# Designing a nanobody against a Flavobacteriales plasmid stabilization system protein

Target sequence: MRYNLVILDQAQEEINQAYKYYLEISFSVMKSFDDQLEKAYQSLETNPFFQFRYKRLRALPFKSFPYMIFFDINEEEKVVYIYSVFNTNQSPEKYPDR

Starting nanobody, numbered sequentially along the chain: EVKLVESGGGLVQPGGSLRLSCAASGSISSLLSVGWYRQTPGKQRDLVADIYRYGATVYGDSVKGRFTISRDNTKNTVYLQMNSLKPEDTAVYYCYGVDSDGNAYWGQGTQVTVSS

Predicted starting complex, target first:
């Protein structure tokens, strides 16, 4: 029913950079990003079965920000591994490869 | 209402370390962010470090790589580990929190002095 989230090092660094970037714009924009990250986490914790991009990784896009969460599921452990919070203004060639 | 109380400030030699603590009277997990600002006389408060409710961190450029912010929700406390301290780090350090409604909470500050 519920999954634990494990945010891998690359994803954590990308999240930190996003918070810093949006905070430099305004607190309000950063808070809006934080709200969408919270909603994404809640979705992954309750129902992580999304199919957006190919290979072994699944993707969940943000609605109002140019980011996608790339993740994988370990059903035996009930864990979602978050590999990247990817800025979609970058080339698809830079998508995480797992 | 959340009250924030700093501790751990003091005098330290250049190259030394200090750990600041910020204890909250309310649940720290209900805050959007908790962090540290610092102020030298005659200047505005500068961001030192923030930690957000899901573990994201933001550091000021002058402290990145030397300072580490962390949170312990069970002790309702945020820590700032300050390593490789420089005279330029001398300031009053304020704990600062923001709730999800945007209300800000400030501690009273703790002095950090880096001097030989």
């Amino acid at each position: 029913m519920r999954y634990n989230l494990v945010i891998l090092d690359q994803a954590q660094e990308e999240i930190n950079q996003a918070y810093k970037y949006y905070l430099e714009i305004s607190f309000s924009v950063m808070k809006s990003f934080d709200d969408q990250l919270e909603k994404a986490y809640q979705s992954l914790e309750t129902n992580p079965f999304f199919q957006f991009r190919y290979k072994r990784l699944r993707a969940l896009p943000f609605k109002s920000f140019p980011y996608m969460i790339f993740f994988d599921i370990n059903e035996e452990e009930k864990v979602v591994y978050i590999y990247s919070v990817f800025n979609t203004n970058q080339s698809p060639e830079k998508y995480p490869d797992r | 209402e959340v009250k924030l109380v700093e501790s751990g400030g003091g005098l330290v030699q250049p190259g030394g370390s200090l750990r600041l603590s910020c204890a909250a009277s309310g649940s720290i997990s209900s805050l959007l962010s908790v962090g540290w600002y610092r102020q030298t006389p005659g200047k505005q408060r500068d961001l030192v470090a923030d930690i957000y409710r899901y573990g994201a961190t933001v550091y000021g450029d002058s402290v990145k790589g030397r300072f580490t912010i962390s949170r312990d929700n069970t002790k309702n406390t945020v820590y700032l580990q300050m390593n490789s301290l420089k005279p330029e780090d001398t300031a009053v350090y304020y704990c600062y929190g923001v709730d999800s409604d945007g209300n800000a909470y400030w501690g009273q500050g703790t002095q950090v002095t880096v001097s030989s």

All structures and binding outcomes here are computed predictions, with no affinity measurements behind them.

## CDR2 and the neighbouring loops

Q: The binder's Tyr54, in CDR2, hydrogen-bonds to target Glu38 and rests against Glu38 and Tyr41. What does Tyr54Pro do?

A: Predicted affinity falls sharply, so the starting design remains the parent. The complex cannot be modelled confidently. Proline has no hydrogen bond to offer Glu38, and its rigid ring may distort the loop.

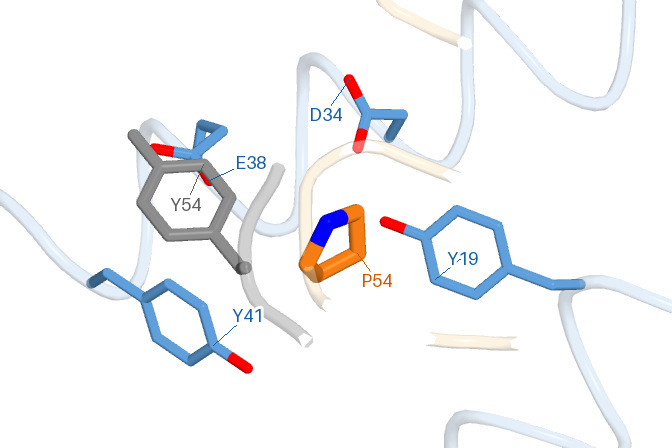
Tyr54Pro near target Tyr19, Asp34, Glu38 and Tyr41, with the old side chain gray, the new one orange and target residues blue. In every panel, a dashed line is a polar contact in that particular model; the description keeps to bonds found in a majority of the models.

Q: Binder Leu32 (CDR1) lies against target Phe27 and Asp34, while Tyr59 (CDR2) grazes target Lys20 and Ser100 (CDR3) grazes target Lys31. How does Leu32Gln/Tyr59Trp/Ser100Trp fare?

A: It is expected to hurt badly and is dropped. No reliable pose emerges. Lost hydrophobic packing or the bulk of the tryptophans could be responsible.

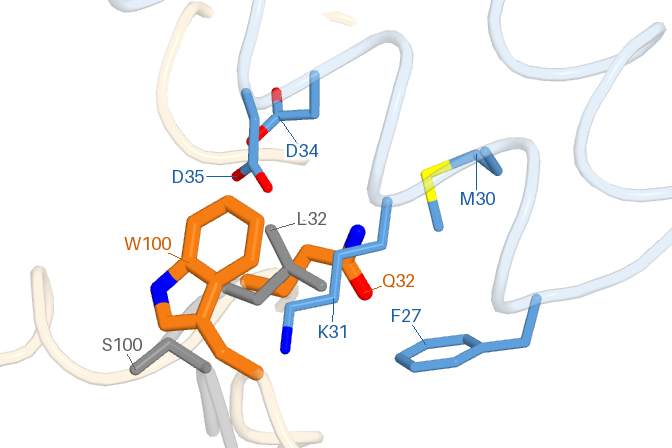
Leu32Gln and Ser100Trp with target Phe27, Met30, Lys31, Asp34 and Asp35.

Q: Leu32Tyr/Asp50Gly/Tyr59Arg changes the same two binder residues near target Phe27 and Lys20, plus CDR2's Asp50, which brushes target Leu23. What happens?

A: Predicted affinity drops steeply, and the parent stays. The binder's placement is uncertain. Arginine might repel Lys20, or glycine loosen CDR2, but the swaps cannot be judged separately.

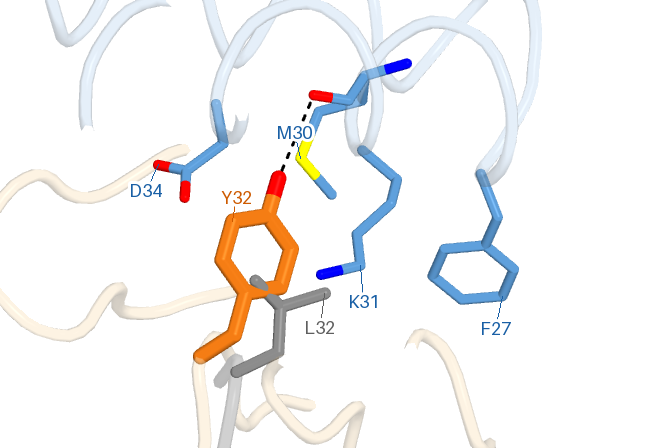
Leu32Tyr with target Phe27, Met30, Lys31 and Asp34.

Q: In the binder's CDR2, Arg53 forms salt bridges with target Asp34, Asp35 and Glu38, Tyr54 hydrogen-bonds to Glu38, and Val58 sits against target Tyr19 and Lys20. What about Arg53Lys/Tyr54Phe/Val58Met?

A: These conservative-looking swaps are expected to hurt greatly and are discarded. There is no trustworthy pose to inspect. Lysine bridges several acids less readily than arginine, phenylalanine lacks the hydroxyl, and methionine is longer than valine. Any of these may matter.

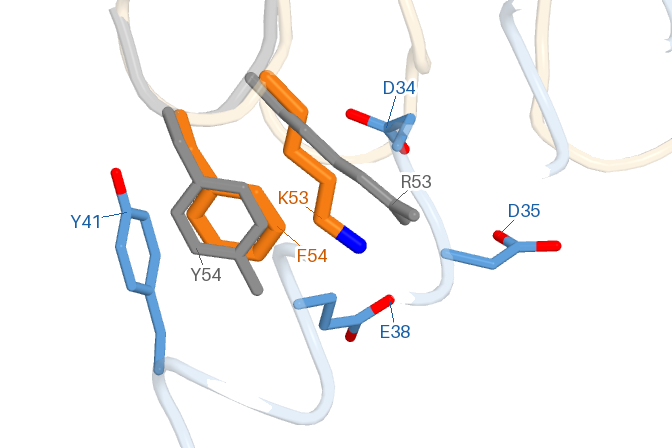
Tyr54Phe and Arg53Lys, overlaid on the parent's pose, with target Asp34, Asp35, Glu38 and Tyr41.

Q: Binder Gly102 (CDR3) just reaches target Phe27, which Leu32 also contacts, and Tyr54 faces target Glu38. What follows from Leu32Thr/Tyr54Leu/Gly102Asp?

A: Predicted affinity falls far below the parent's, and the design is set aside with its pose unresolved. The combination may weaken both the packing around Phe27 and the polar contact with Glu38.

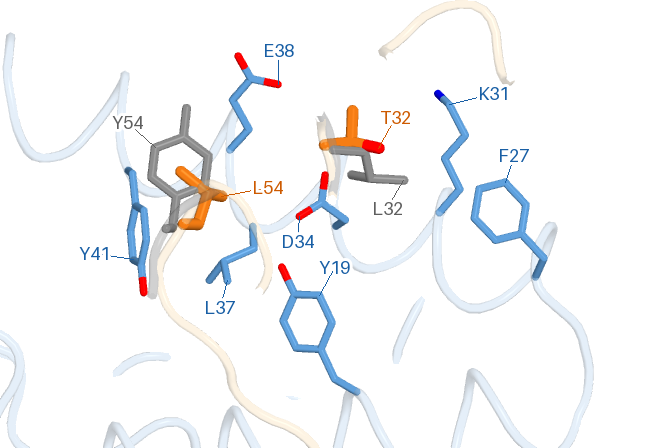
Tyr54Leu and Leu32Thr, overlaid on the parent's pose, with target Phe27, Asp34, Glu38 and Tyr41.

## The surface around target Tyr19, Phe27 and Met30

Q: Binder Tyr52 (CDR2) nestles against target Tyr19 and Met30. What is the effect of Tyr52Phe?

A: It is expected to help, and this design becomes the parent. Phe52 keeps both contacts, and binder Leu32 now also meets Met30. This largely hydrophobic spot probably suits the ring better without a hydroxyl, which is costly to bury.

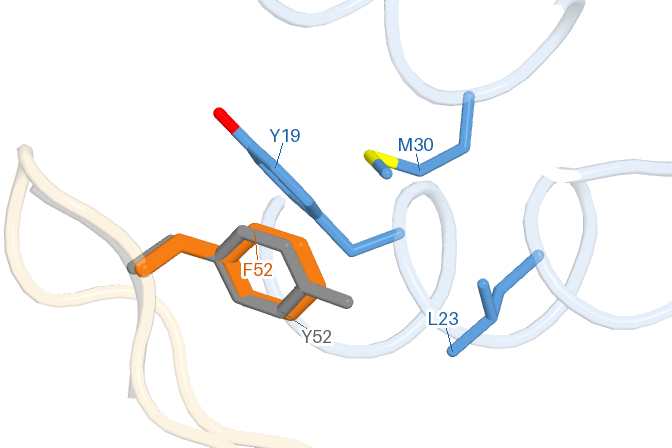
Tyr52Phe with target Tyr19, Leu23 and Met30.

Q: Binder Val98 (CDR3) touches target Phe27. How does Val98Phe compare?

A: Predicted affinity falls, so valine stays. The new ring still meets Phe27 and finds no additional partner. The contacts do not explain the loss.

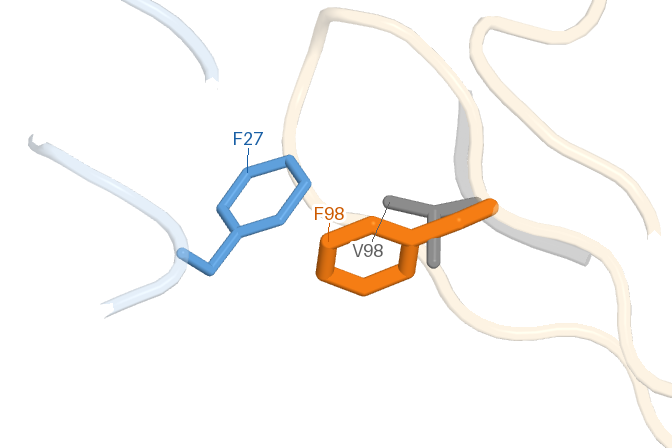
Val98Phe with target Phe27.

Q: In this parent, binder Leu32 lies along target Phe27, Met30, Lys31 and Asp34. What does Leu32Phe do?

A: Predicted affinity is about unchanged, and the parent is kept. Phenylalanine reaches the same residues, although binder Tyr54 loses its contact with target Tyr41. Either hydrophobic side chain seems able to cover this patch.

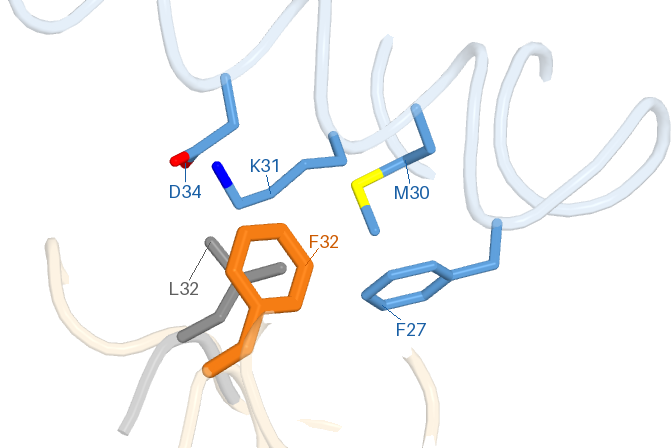
Leu32Phe with target Phe27, Met30, Lys31 and Asp34.

Q: Binder Val58 rests on target Tyr19 and Lys20. What comes of Val58Leu?

A: The swap is expected to hurt and is not kept. Leucine retains those contacts and adds target Asn16. A wider reach need not mean a better fit, and compact valine may simply match the space more closely.

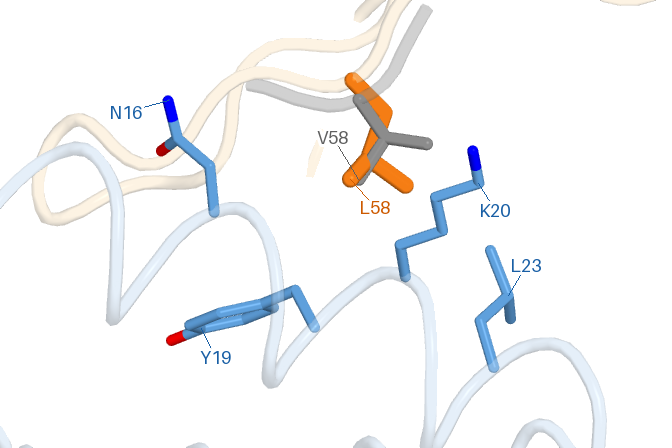
Val58Leu with target Asn16, Tyr19, Lys20 and Leu23.

Q: Binder Leu32 has both hydrophobic and charged target neighbours: Phe27, Met30, Lys31 and Asp34. How does Leu32Asp fare?

A: Predicted affinity plunges, and leucine remains. No dependable pose is found. Aspartate probably sacrifices hydrophobic packing and repels Asp34, outweighing any attraction to Lys31.

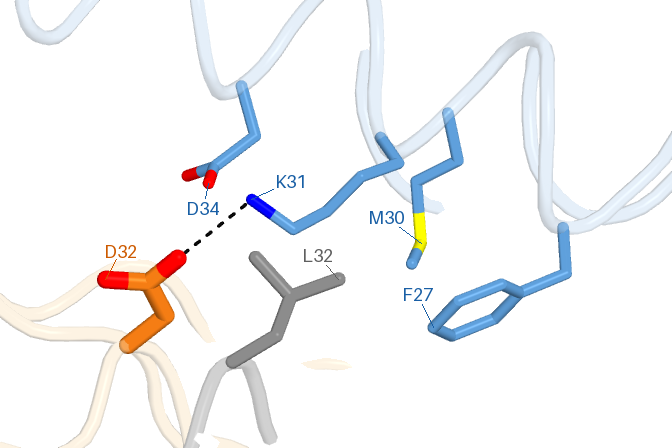
Leu32Asp with target Phe27, Met30, Lys31 and Asp34.

Q: Binder Phe52 contacts target Tyr19 and Met30. What happens with Phe52Ile?

A: It is expected to hurt severely, so the parent stands. The modelled binder has no well-defined position. Hydrophobicity alone appears insufficient, since branched isoleucine probably cannot fill the space as a flat ring does.

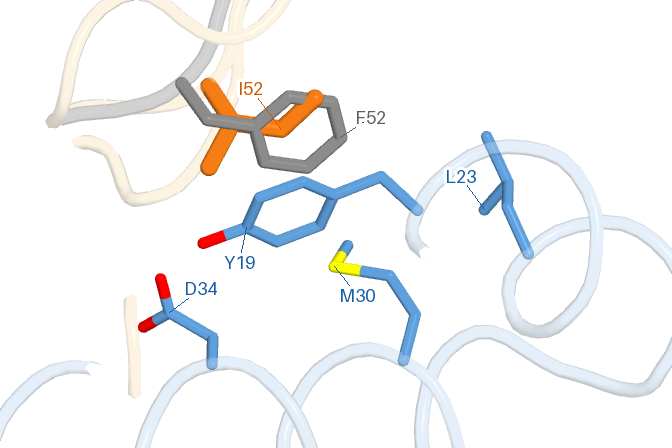
Phe52Ile with target Tyr19, Leu23, Met30 and Asp34.

## CDR2 along the target's helices

Q: Binder Tyr54 hydrogen-bonds to target Glu38 and leans on Tyr41. What does Tyr54Arg do?

A: Predicted affinity rises sharply, making this the new parent. Arg54 forms salt bridges with target Glu38 and Glu45 and still lies against Tyr41, while binder Leu32 loses touch with target Phe27. This acidic surface likely prefers a flexible, strongly polar hydrogen-bond donor to an aromatic ring, though the charge itself may not be essential.

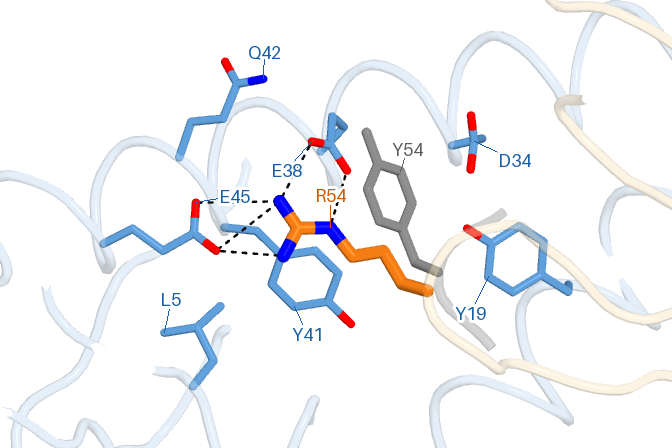
Tyr54Arg with target Glu38, Tyr41, Gln42 and Glu45.

Q: Binder Leu32 now contacts target Met30, Lys31 and Asp34, Phe52 meets target Tyr19 and Met30, and Gly55 (CDR2) skims target Gln12. What about Leu32Pro/Phe52Tyr/Gly55Ile?

A: The combination is expected to hurt heavily and is dropped. It yields no credible pose. Tyrosine was already less favored at 52, and adding proline or replacing glycine could strain the loops, but each swap's share is unknown.

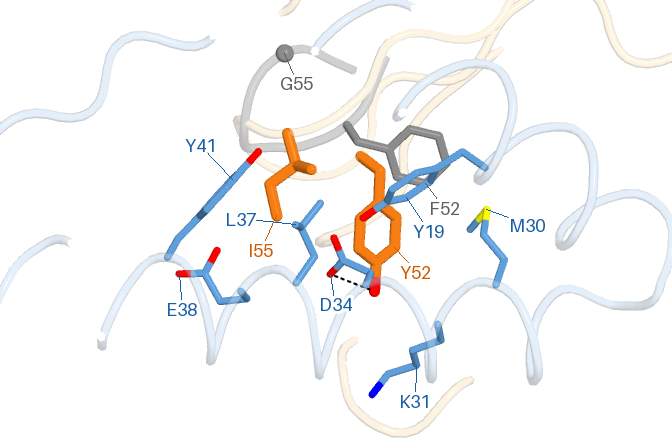
Phe52Tyr and Gly55Ile with target Tyr19, Met30, Asp34, Glu38 and Tyr41.

Q: Binder Val58 still sits on target Tyr19 and Lys20. How does Val58Phe compare?

A: Predicted affinity falls a long way, and valine is retained. The ring keeps both contacts and extends to target Leu23, while binder Leu32 regains target Phe27. Together with the leucine result, this suggests that extra bulk at 58 spoils the fit even as it adds contacts.

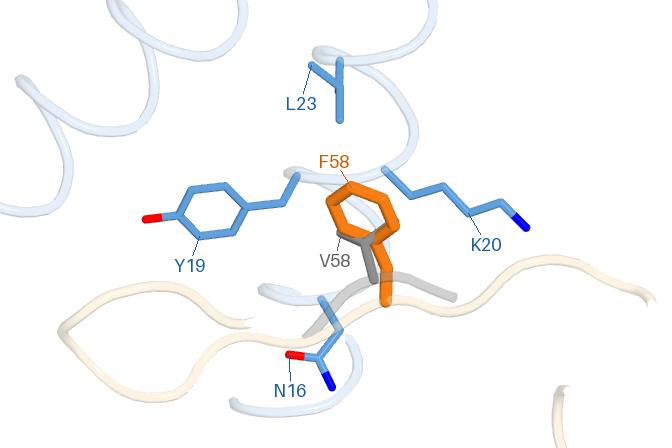
Val58Phe with target Asn16, Tyr19, Lys20 and Leu23.

## CDR3 and the contacts with target Glu38

Q: Binder Val98 lies against target Phe27. What follows from Val98His?

A: Predicted affinity holds roughly steady, so the parent is unchanged. Histidine keeps the Phe27 contact, and a salt bridge appears between the binder's framework Lys64 and target Glu13. Histidine's smaller ring may be easier to accommodate than phenylalanine's, although they were tested on different parents.

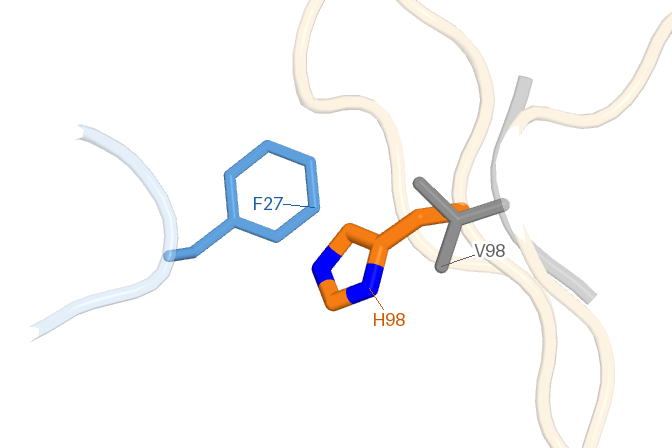
Val98His with target Phe27.

Q: Binder Arg54 pairs with target Glu38 and Glu45 and rests on Tyr41. What does Arg54Asn do?

A: It is expected to make little difference, and arginine stays. Asn54 hydrogen-bonds to target Tyr19 and Glu38. Binder Leu32 trades target Asp34 for Phe27, and the Lys64 bridge to target Glu13 appears again. Neutral hydrogen bonds, perhaps aided by these shifts, can apparently stand in for arginine's salt bridges.

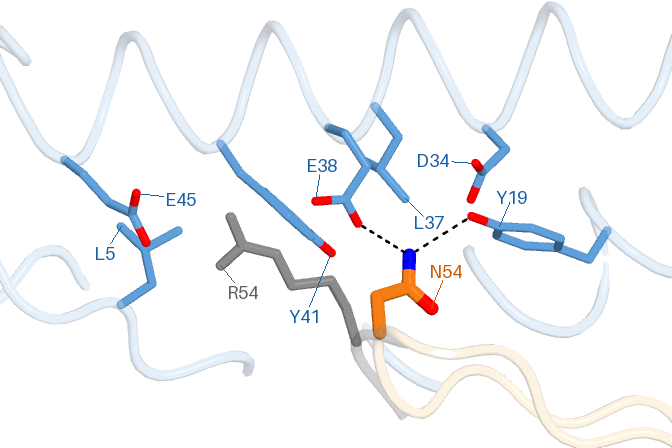
Arg54Asn with target Tyr19, Glu38, Tyr41 and Glu45.

Q: In the binder's CDR3, Ser100 only grazes target Lys31, and Asp101 and Ala104 have no consistent target contact. How does Ser100Leu/Asp101Tyr/Ala104Glu fare?

A: Predicted affinity rises, and all three swaps are carried forward. Leu100 still only grazes Lys31, and the other two make no stable contact. Binder Leu32 regains target Phe27 and Lys64 pairs with target Glu13, but both also occurred without improvement in the Arg54Asn design. The contacts therefore leave the gain unexplained, and no single swap can be credited.

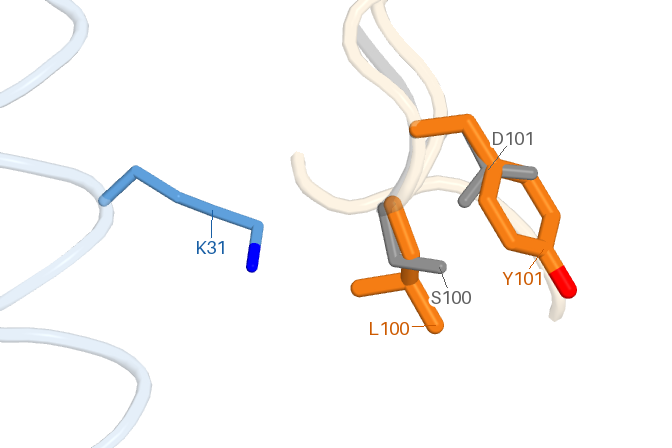
Ser100Leu and Asp101Tyr with target Lys31.

## What this target wants from a binder

The best design carries Tyr52Phe/Tyr54Arg/Ser100Leu/Asp101Tyr/Ala104Glu. Its interface is modelled with confidence, and its predicted affinity is far above that of the starting nanobody.

Its sequence: EVKLVESGGGLVQPGGSLRLSCAASGSISSLLSVGWYRQTPGKQRDLVADIFRRGATVYGDSVKGRFTISRDNTKNTVYLQMNSLKPEDTAVYYCYGVDLYGNEYWGQGTQVTVSS

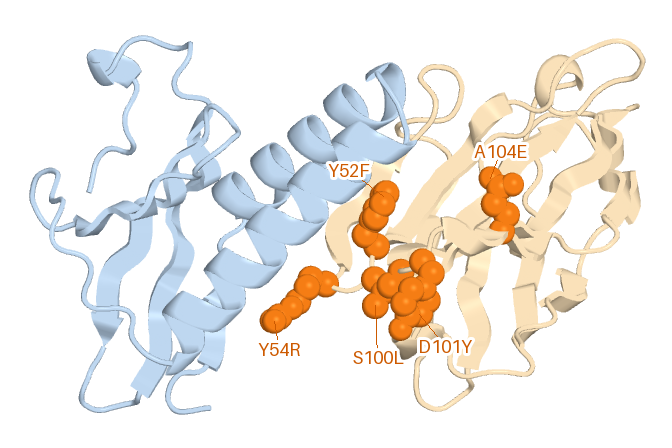
The final complex, with the target pale blue, the binder pale orange and side chains that differ from the start as orange spheres.

The predictions favor a binder whose CDR2 carries most of the interface along the target's helices. Binder position 52 does best with phenylalanine against target Tyr19 and Met30. Position 54 favors a polar, nonaromatic donor to target Glu38, with arginine and asparagine about equal. Position 58 prefers compact valine against target Tyr19 and Lys20. Outside CDR2, leucine or phenylalanine at 32 covers target Phe27 and Met30, and valine or histidine suits position 98.

Other modelled contacts are worth preserving, though none was tested alone. Binder Arg53 pairs with target Asp34 and Asp35, Ala56 rests on target Tyr19, and Thr57 hydrogen-bonds to target Asn16. The backbone of binder Tyr59 and the side chain of Asp61 engage target Lys20, while Lys64 pairs with target Glu13.

The predictions argue against aspartate at binder position 32, isoleucine at 52, proline at 54, larger hydrophobic residues at 58 and phenylalanine at 98. They favor matching shape and polarity at each site over simply adding contacts.